Antibody Fv mutants against a NusA N-terminal domain-containing protein

The target is a NusA N-terminal domain-containing protein from Coprobacillaceae, or one domain of it: MASNRKFMSALNALCEEKGIEKDVFLEMLKESIAKAYKKNYMVPEANVRVEINEKTGKIRLFEIRTVVDDLEDEDLEVSLDEAHDINPNYQVGDIVETESDVD

The starting Fv, numbered sequentially along each chain: VH: QVQLQQSGAELMKPGASVKISCKATGYKVKASPLEWVKQRPGHGLEWIGEIKPGYGLTNYNEKFKGKATFTADTSSNTAYMQLSSLTSEDSAVYYCARRSRLGGNIKRYWGQGTSVTVSS VL: DIKMTQSPSSMYASLGERVTITCKASQDIIKLLSWFQQKPGKSPKTLIYRSDKLMDGVPSRFSGSGSGQDYSLTISSLEYEDMGIYYCLQDRSLVRTFGSGTKLEIK

In silico complex, binder last:
């Protein structure tokens, strides 16, 4: 994801103009980003975590899956074999976070 | 090991319909999107579309809307593509493929292909 | 639709030569690009995913590179079994699109 410095400047200005607490607006923005991401790349039931750097506007997004031995939904789960490609110590029931390349 | 076994070759008359099957073994078909691809001699590979069997969702390349219809039966672990109103332009080899995704890692596992020949 | 321009359309190379095939996307596809090999009479086989990651069981003489709009597949030392047609594919858009293919023949 490219630098969002102009975006962050606009956000700061909007929050001051509208009297919105910045932390509250950033959490709402994270939720909106997560929902849009799931709509475009996953399913609504998926678990996605978003981080926004308040100084640079850099957005980091993580897809969150549970390791299973019988894969039924790749958007919610990761097979044990695939998980072992990431870290051979993963076991069924573990949580795997995968950072998205979408900038 | 992931395998996709497609139904056998079809010889069809113009105007007819044909239904091609793609049976998955080694994974549950509902777990991943299943794609359909057309290959005509001299035309390379064309993406027809996909079905997400666990959600009953389909996405079609606009070029194939009205031509192709995707279905799946999760109990038999099999996906299907029906081609309607066949013409000689529909003569091709058709592939199914599992599209597996983990983050930005997108891997495809291909069926062996089904040849459809539409007599003139 | 994102257009994939693949080159060359065909080529001849000798055993042991280094071979490079390119694909150019009409827009940034953020490394969401795969390479496939299709031998005569066979289905496509996935070689490379995410621009530069080797599929399990694919010989290490195959490699991929690229970012943005420009991508390449390299065979470091050509072997007879590498004859066939190579295709790229982008996954950035909903409608997936393939390159037109590169036929690789051995002299």
């Amino acid at each position: 994801m490219a630098s969002n410095r102009k975006f962050m400047s606009a956000l700061n200005a909007l929050c001051e103009e509208k009297g919105i607490e910045k932390d509250v607006f950033l959490e709402m923005l994270k939720e909106s980003i997560a929902k849009a991401y799931k709509k475009n790349y996953m399913v609504p039931e998926a678990n996605v975590r978003v981080e926004i750097n308040e100084k640079t506007g850099k957005i980091r997004l993580f897809e969150i899956r549970t390791v299973v031995d019988d894969l039924e939904d790749e958007d919610l789960e990761v097979s044990l074999d695939e998980a072992h490609d990431i870290n051979p110590n993963y076991q069924v029931g573990d949580i795997v976070e995968t950072e998205s390349d979408v900038d | 090991q992931v395998q996709l076994q497609q139904s056998g070759a079809e010889l069809m008359k113009p105007g007819a319909s044909v239904k091609i099957s793609c049976k998955a073994t080694g994974y549950k078909v509902k777990a991943s999107p299943l794609e359909w691809v057309k290959q005509r001699p001299g035309h390379g590979l064309e993406w027809i579309g996909e079905i997400k069997p666990g959600y009953g969702l389909t996405n079609y390349n606009e070029k194939f809307k009205g031509k192709a219809t995707f279905t799946a039966d999760t109990s038999s672990n099999t996906a299907y593509m029906q081609l309607s109103s066949l013409t000689s332009e529909d003569s091709a080899v058709y592939y199914c493929a599992r599209r597996s995704r983990l983050g930005g890692n997108i891997k495809r596992y291909w069926g062996q292909g089904t040849s459809v020949t539409v007599s003139s | 639709d994102i257009k994939m321009t693949q080159s060359p359309s065909s080529m001849y190379a000798s055993l042991g030569e280094r071979v490079t095939i390119t694909c150019k996307a009409s827009q940034d596809i953020i490394k969401l690009l795969s390479w496939f090999q299709q031998k005569p009479g066979k289905s496509p086989k996935t070689l490379i995913y995410r621009s530069d990651k080797l599929m399990d069981g694919v010989p290490s003489r195959f490699s991929g590179s690229g970012s943005g709009q420009d991508y390449s597949l390299t065979i470091s030392s050509l072997e007879y079994e590498d004859m066939g047609i190579y295709y790229c594919l982008q996954d950035r858009s909903l409608v997936r699109t393939f390159g037109s293919g590169t036929k690789l023949e051995i002299k």

Every structure and binding outcome here comes from computation, not experiment.

1. What effect do heavy-chain R99L and R101M, with light-chain R50H, have on predicted binding? A very unfavourable one, so the starting design remains the running best. Heavy-chain Arg101, in CDR-H3, forms salt bridges with target Glu63 and Asp75, and light-chain Arg50 pairs with target Asp101, while heavy-chain Arg99 only grazes the target. The mutant cannot be placed reliably, probably because it offers this acidic surface less positive charge.

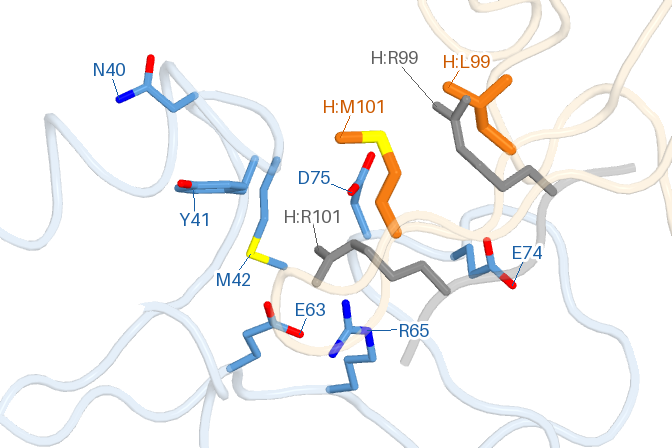
Heavy-chain R101M and R99L near target Glu63, Glu74 and Asp75, with old side chains gray, new ones orange and target residues blue. In every panel, a dashed line is a polar contact in that particular model; the text follows the consensus of the predictions, so the two can differ.

2. Does predicted binding go down after heavy-chain A31V, Y55N and L102Y plus light-chain I30L? Yes, sharply. Heavy-chain Leu102 rests against target Arg65, Val78, Glu82 and Ile86, whereas tyrosine merely brushes Glu82. Asn55 gives up the tyrosine's hold on target Val43 and Asp73, Val31 lacks the backbone hydrogen bond to target Glu74, and light-chain Leu30 leaves target Val102. The pose shifts, so blame is hard to assign.

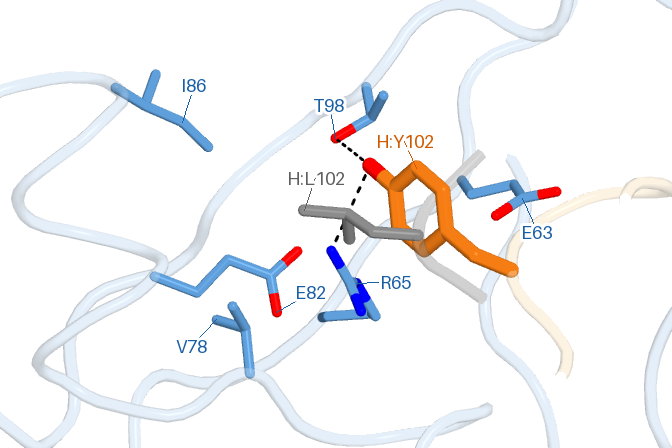
Heavy-chain L102Y with target Arg65, Val78, Glu82 and Ile86.

3. Is it true that heavy-chain L102F and G104T weaken predicted binding? No, it stays about level, and neither replacement is kept. Phe102 retains the leucine's neighbours and also reaches target Val96 and Thr98. Thr104 lies against target Asp101, where glycine has no lasting contact. Both seem tolerated, though the added contact brings no clear gain.

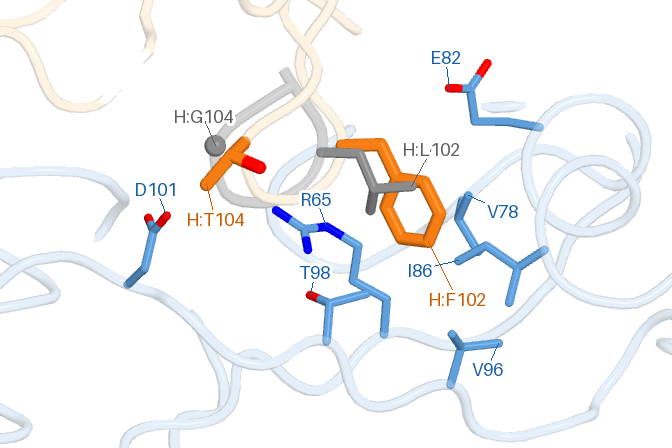
Heavy-chain L102F and G104T with target Arg65, Val96, Thr98 and Asp101.

4. How do heavy-chain Y55R, G103N and G104T affect predicted binding? It suffers badly. In the running best, Tyr55 of CDR-H2 hydrogen-bonds to target Asp73, and the Gly103 backbone to target Glu63. The mutant has no trustworthy pose, so there are no new contacts to explain the drop.

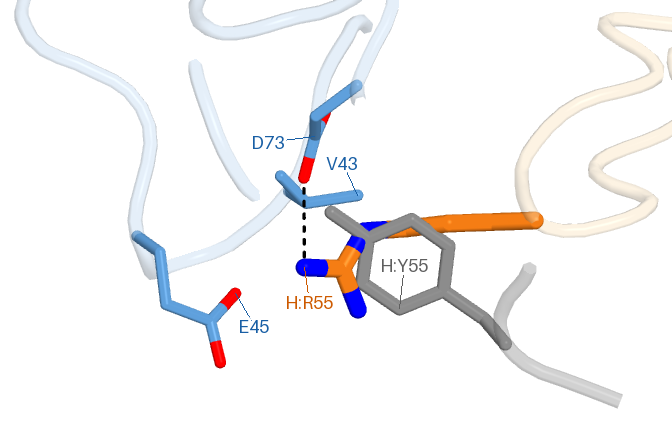
Heavy-chain Y55R with target Val43, Glu45 and Asp73.

5. Is predicted binding lower with heavy-chain S32N, S100T, R101S and K107G? Yes, far lower. Serine cannot reproduce the salt bridges of Arg101, nor glycine the one from Lys107 to target Glu82. The replacements at 32 and 100 also alter the residues facing target Glu74. No dependable pose emerges, and lost charge pairing is again a likely cause.

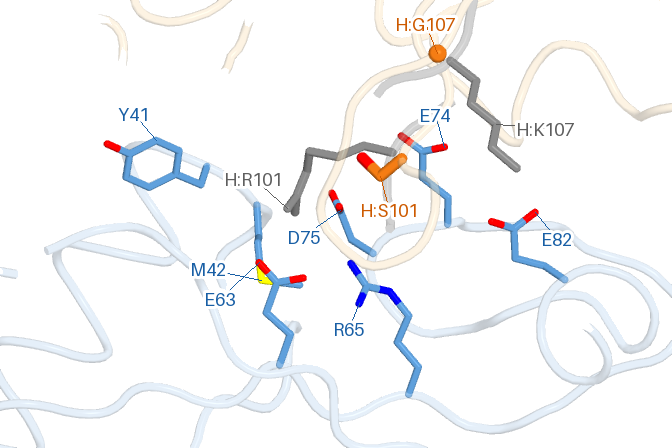
Heavy-chain R101S and K107G, laid onto the earlier pose, with target Glu63, Asp75 and Glu82.

6. Would it be true to say that heavy-chain K52Y, T58I and G104T bind less well in the prediction? No, they do better, and this mutant becomes the running best. Lys52 only skims target Met42, but Tyr52 leans on target Asp75 and hydrogen-bonds to it. Thr104 meets target Ser100 and hydrogen-bonds to Asp101, while position 58 stays off the target. The new hydrogen bonds plausibly help, though no replacement is tested alone.

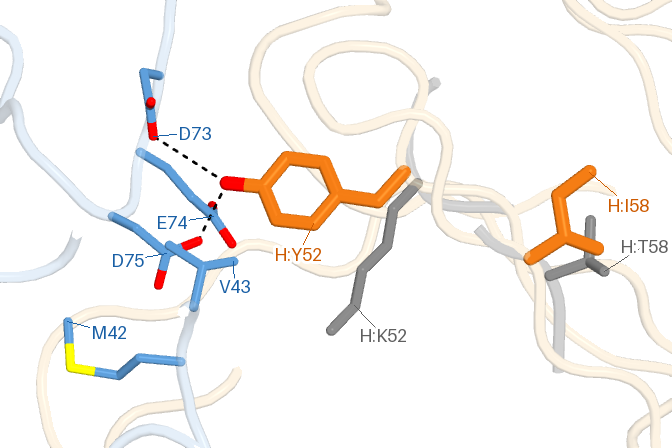
Heavy-chain K52Y and T58I with target Met42, Asp73 and Asp75.

7. What do heavy-chain K28S and Y55A, with light-chain I30V, do to predicted binding? They weaken it greatly. Lys28, in CDR-H1, bridges to target Asp70 and Glu72, Tyr55 covers target Val43, Glu45 and Asp73, and light-chain Ile30 touches target Val102. Every replacement is smaller, which probably strips away these contacts, and the complex becomes uncertain.

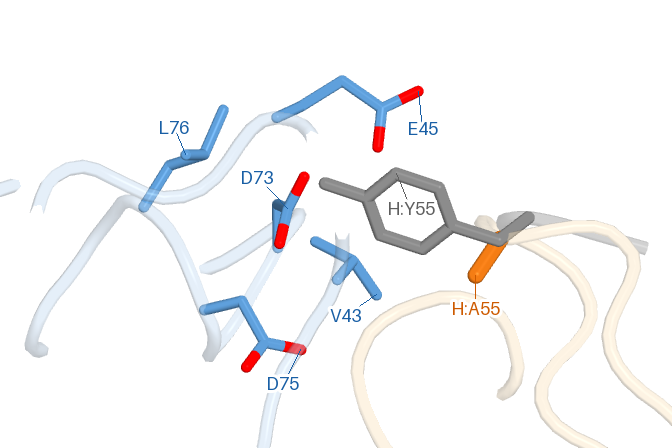
Heavy-chain Y55A, laid onto the earlier pose, with target Val43, Glu45 and Asp73.

8. Does predicted binding fall with heavy-chain A31F and T104Y? Yes, steeply. Ala31 sits against target Leu71 and Glu72, its backbone bonded to that of Glu74, and Thr104 fits beside target Ser100 and Asp101. A large ring may crowd either site, but without a credible pose that remains an inference.

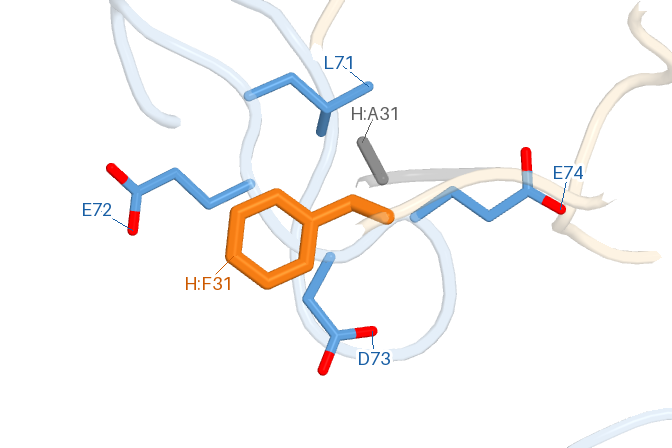
Heavy-chain A31F, laid onto the earlier pose, with target Leu71, Glu72 and Glu74.

9. Is it true that heavy-chain Y55F, R101L, G103A and T104L leave predicted binding below the running best? True, and by a wide margin. Leu101 touches target Tyr41 but forfeits the salt bridges to Glu63 and Asp75. Phe55 and Leu104 lose their hydrogen bonds to target Asp73 and Asp101, although Ala103 keeps the backbone bond to Glu63. New nonpolar contacts with target Tyr37, Tyr41 and Leu76 apparently cannot make up the loss.

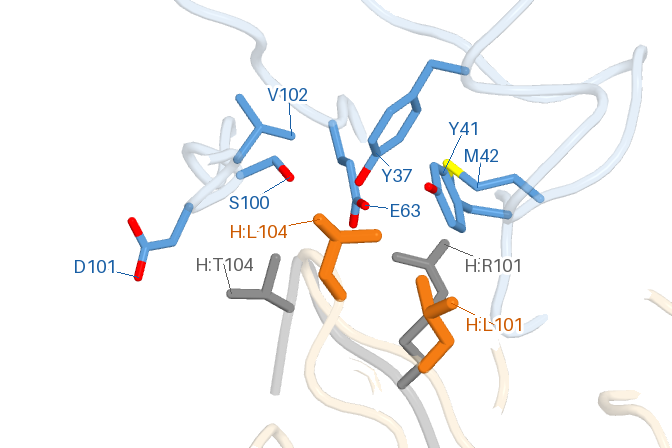
Heavy-chain R101L and T104L with target Tyr37, Tyr41, Glu63 and Asp101.

10. How does predicted binding respond to heavy-chain K30T, S32R and G103S? It suffers severely, and no convincing pose is found. In the running best, Lys30 hardly reaches target Glu72, Ser32 hydrogen-bonds to target Glu74, and Gly103 meets target Glu63 through its backbone. Arginine suits an acidic neighbour in charge but may be too long for position 32.

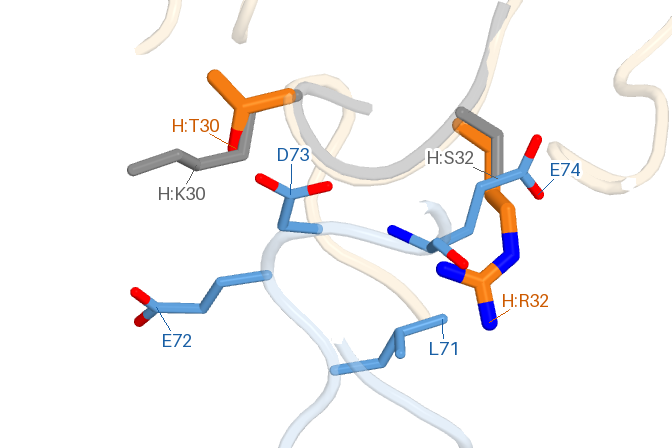
Heavy-chain S32R and K30T, laid onto the earlier pose, with target Glu72 and Glu74.

11. Does predicted binding decline after heavy-chain K30N, S32T and L102H? Yes, it does. Thr32 touches target Glu74 without the serine's hydrogen bond. His102 gains a hydrogen bond to target Glu82 but gives up the leucine's contact with Arg65 and Thr98. Asn30 is as marginal as the lysine, so the other replacements are likelier causes.

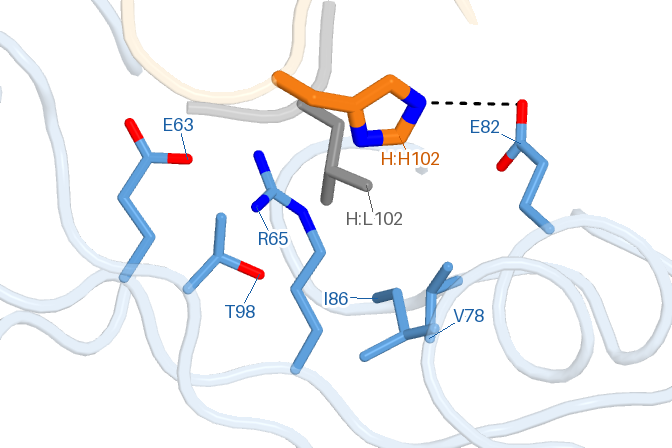
Heavy-chain L102H with target Arg65, Glu82 and Thr98.

12. Is it true that predicted binding is weaker with heavy-chain Y52R, Y55K, G103N and T104I? True, it is weaker. Arg52 bridges to target Asp75, Lys55 to target Glu45, Asp73 and Asp75, and Asn103 hydrogen-bonds to target Thr98 and the Glu99 backbone. In exchange, both tyrosine rings go, and Ile104 trades the hydrogen bond to target Asp101 for nonpolar contacts. The contacts do not settle the cause, but extra salt bridges evidently guarantee nothing.

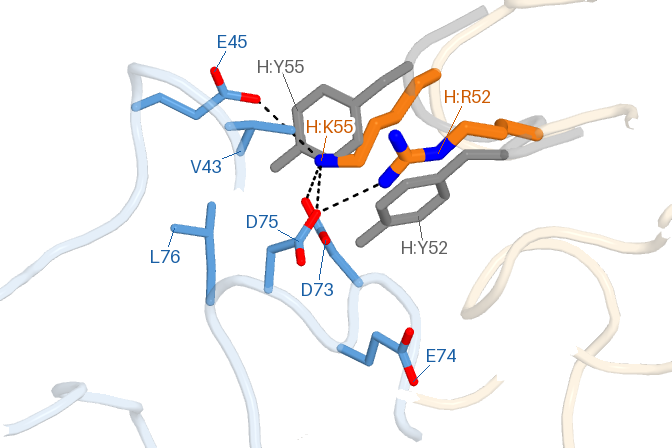
Heavy-chain Y55K and Y52R with target Glu45, Asp73 and Asp75.

13. What is the predicted effect of heavy-chain S100K and G103N? Favourable: binding improves, and this mutant is the new running best. Serine at 100 scarcely reaches target Glu74, whereas Lys100 forms a salt bridge with target Glu82. Asn103 keeps the backbone bond to target Glu63 and adds hydrogen bonds to Thr98 and the Glu99 backbone. Both plausibly contribute, although Asn103 also appears in weaker mutants.

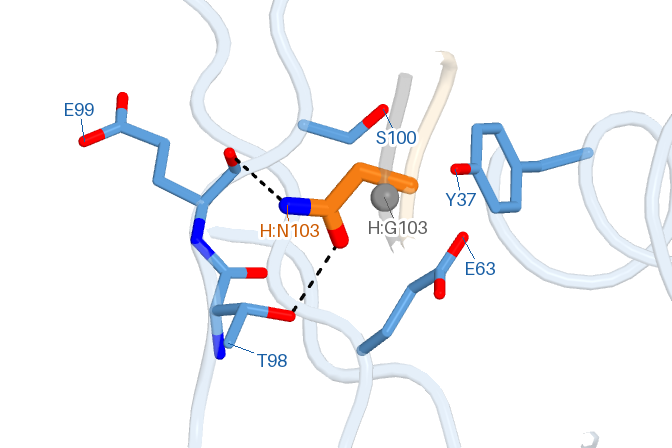
Heavy-chain G103N with target Glu63, Thr98, Glu99 and Ser100.

14. Does predicted binding drop with heavy-chain Y55R, L102I, N103G and I106Y? Yes, a long way. Arg55 makes salt bridges with target Glu45, Asp73 and Asp75, but Ile102 loses touch with target Arg65 and Gly103 sheds the asparagine's hydrogen bonds. Tyr106 only grazes target Tyr41. The loosened tip of CDR-H3 probably outweighs the new charge pairs.

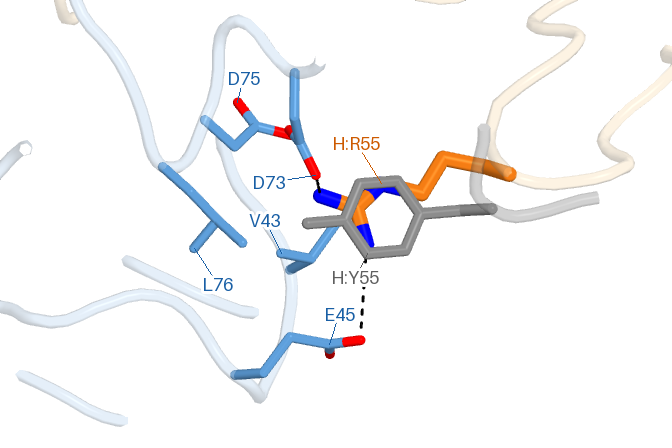
Heavy-chain Y55R with target Val43, Glu45, Asp73 and Asp75.

15. Is it true that heavy-chain Y55R, L57E, L102F and N105D fall short of the running best in predicted binding? No, they improve on it and are kept. Arg55 exchanges the tyrosine's hydrogen bond for salt bridges to target Asp73 and Asp75. Phe102 adds target Thr98 to its contact with Arg65, and the retained Asn103 gains a hydrogen bond to Arg65. These are plausible sources of the gain, since Asp105 makes no lasting contact and Glu57 sits near the like-charged target Glu45.

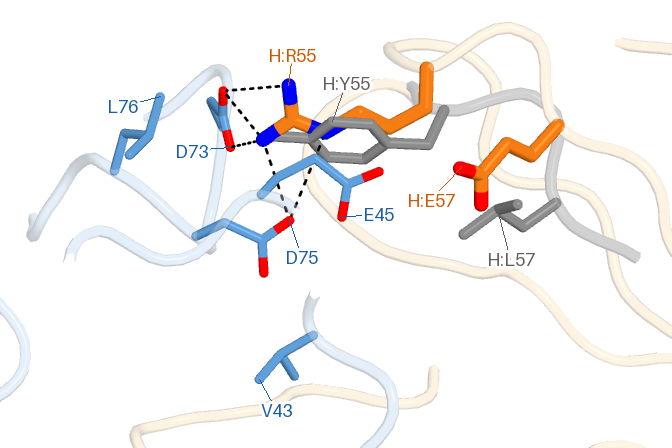
Heavy-chain Y55R and L57E with target Glu45, Asp73 and Asp75.

This last mutant is the best overall, with a confidently modelled interface and far better predicted binding than the start. It carries heavy-chain K52Y, Y55R, L57E, T58I, S100K, L102F, G103N, G104T and N105D, with the light chain unchanged: VH: QVQLQQSGAELMKPGASVKISCKATGYKVKASPLEWVKQRPGHGLEWIGEIYPGRGEINYNEKFKGKATFTADTSSNTAYMQLSSLTSEDSAVYYCARRKRFNTDIKRYWGQGTSVTVSS VL: DIKMTQSPSSMYASLGERVTITCKASQDIIKLLSWFQQKPGKSPKTLIYRSDKLMDGVPSRFSGSGSGQDYSLTISSLEYEDMGIYYCLQDRSLVRTFGSGTKLEIK

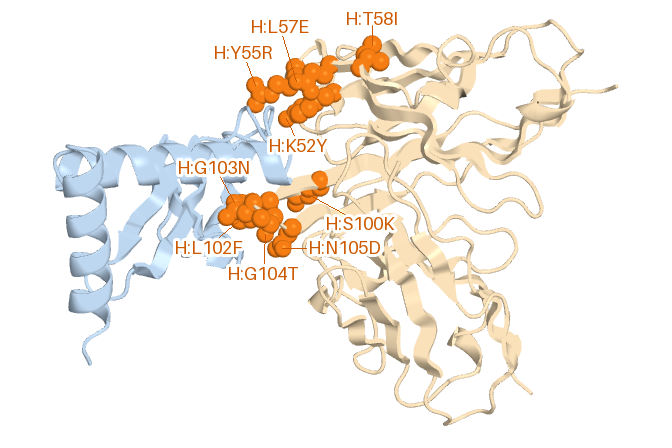
The final complex, with the target pale blue, the binder pale orange and side chains that differ from the start as orange spheres.

What does this target want from a binder? The predictions favour well-placed positive charges and hydrogen-bonding groups against its acidic surface, mostly from the heavy chain. Arg101 faces target Glu63 and Asp75, Lys28 and Lys30 face Asp70 and Glu72, and Lys100 faces Glu82. Tyr52 and a tyrosine or arginine at 55 serve the target loop around Asp73 and Asp75, though arginine succeeds in only one combination.

The predictions also favour small Ala31 and Ser32 beside target Glu74, leucine or phenylalanine at heavy-chain 102 against target Arg65, Asn103 along Thr98 to Ser100, and Thr104 beside Asp101. Light-chain Ile30 and Leu32 cover target Tyr41, while Arg50 and Arg92 bond to the target backbone.

They disfavour removing heavy-chain Arg101, enlarging positions 31 and 32, putting a small side chain at 55, and swapping Thr104 for something bulkier. Since every mutant combines replacements, these preferences are inferences from groups of changes.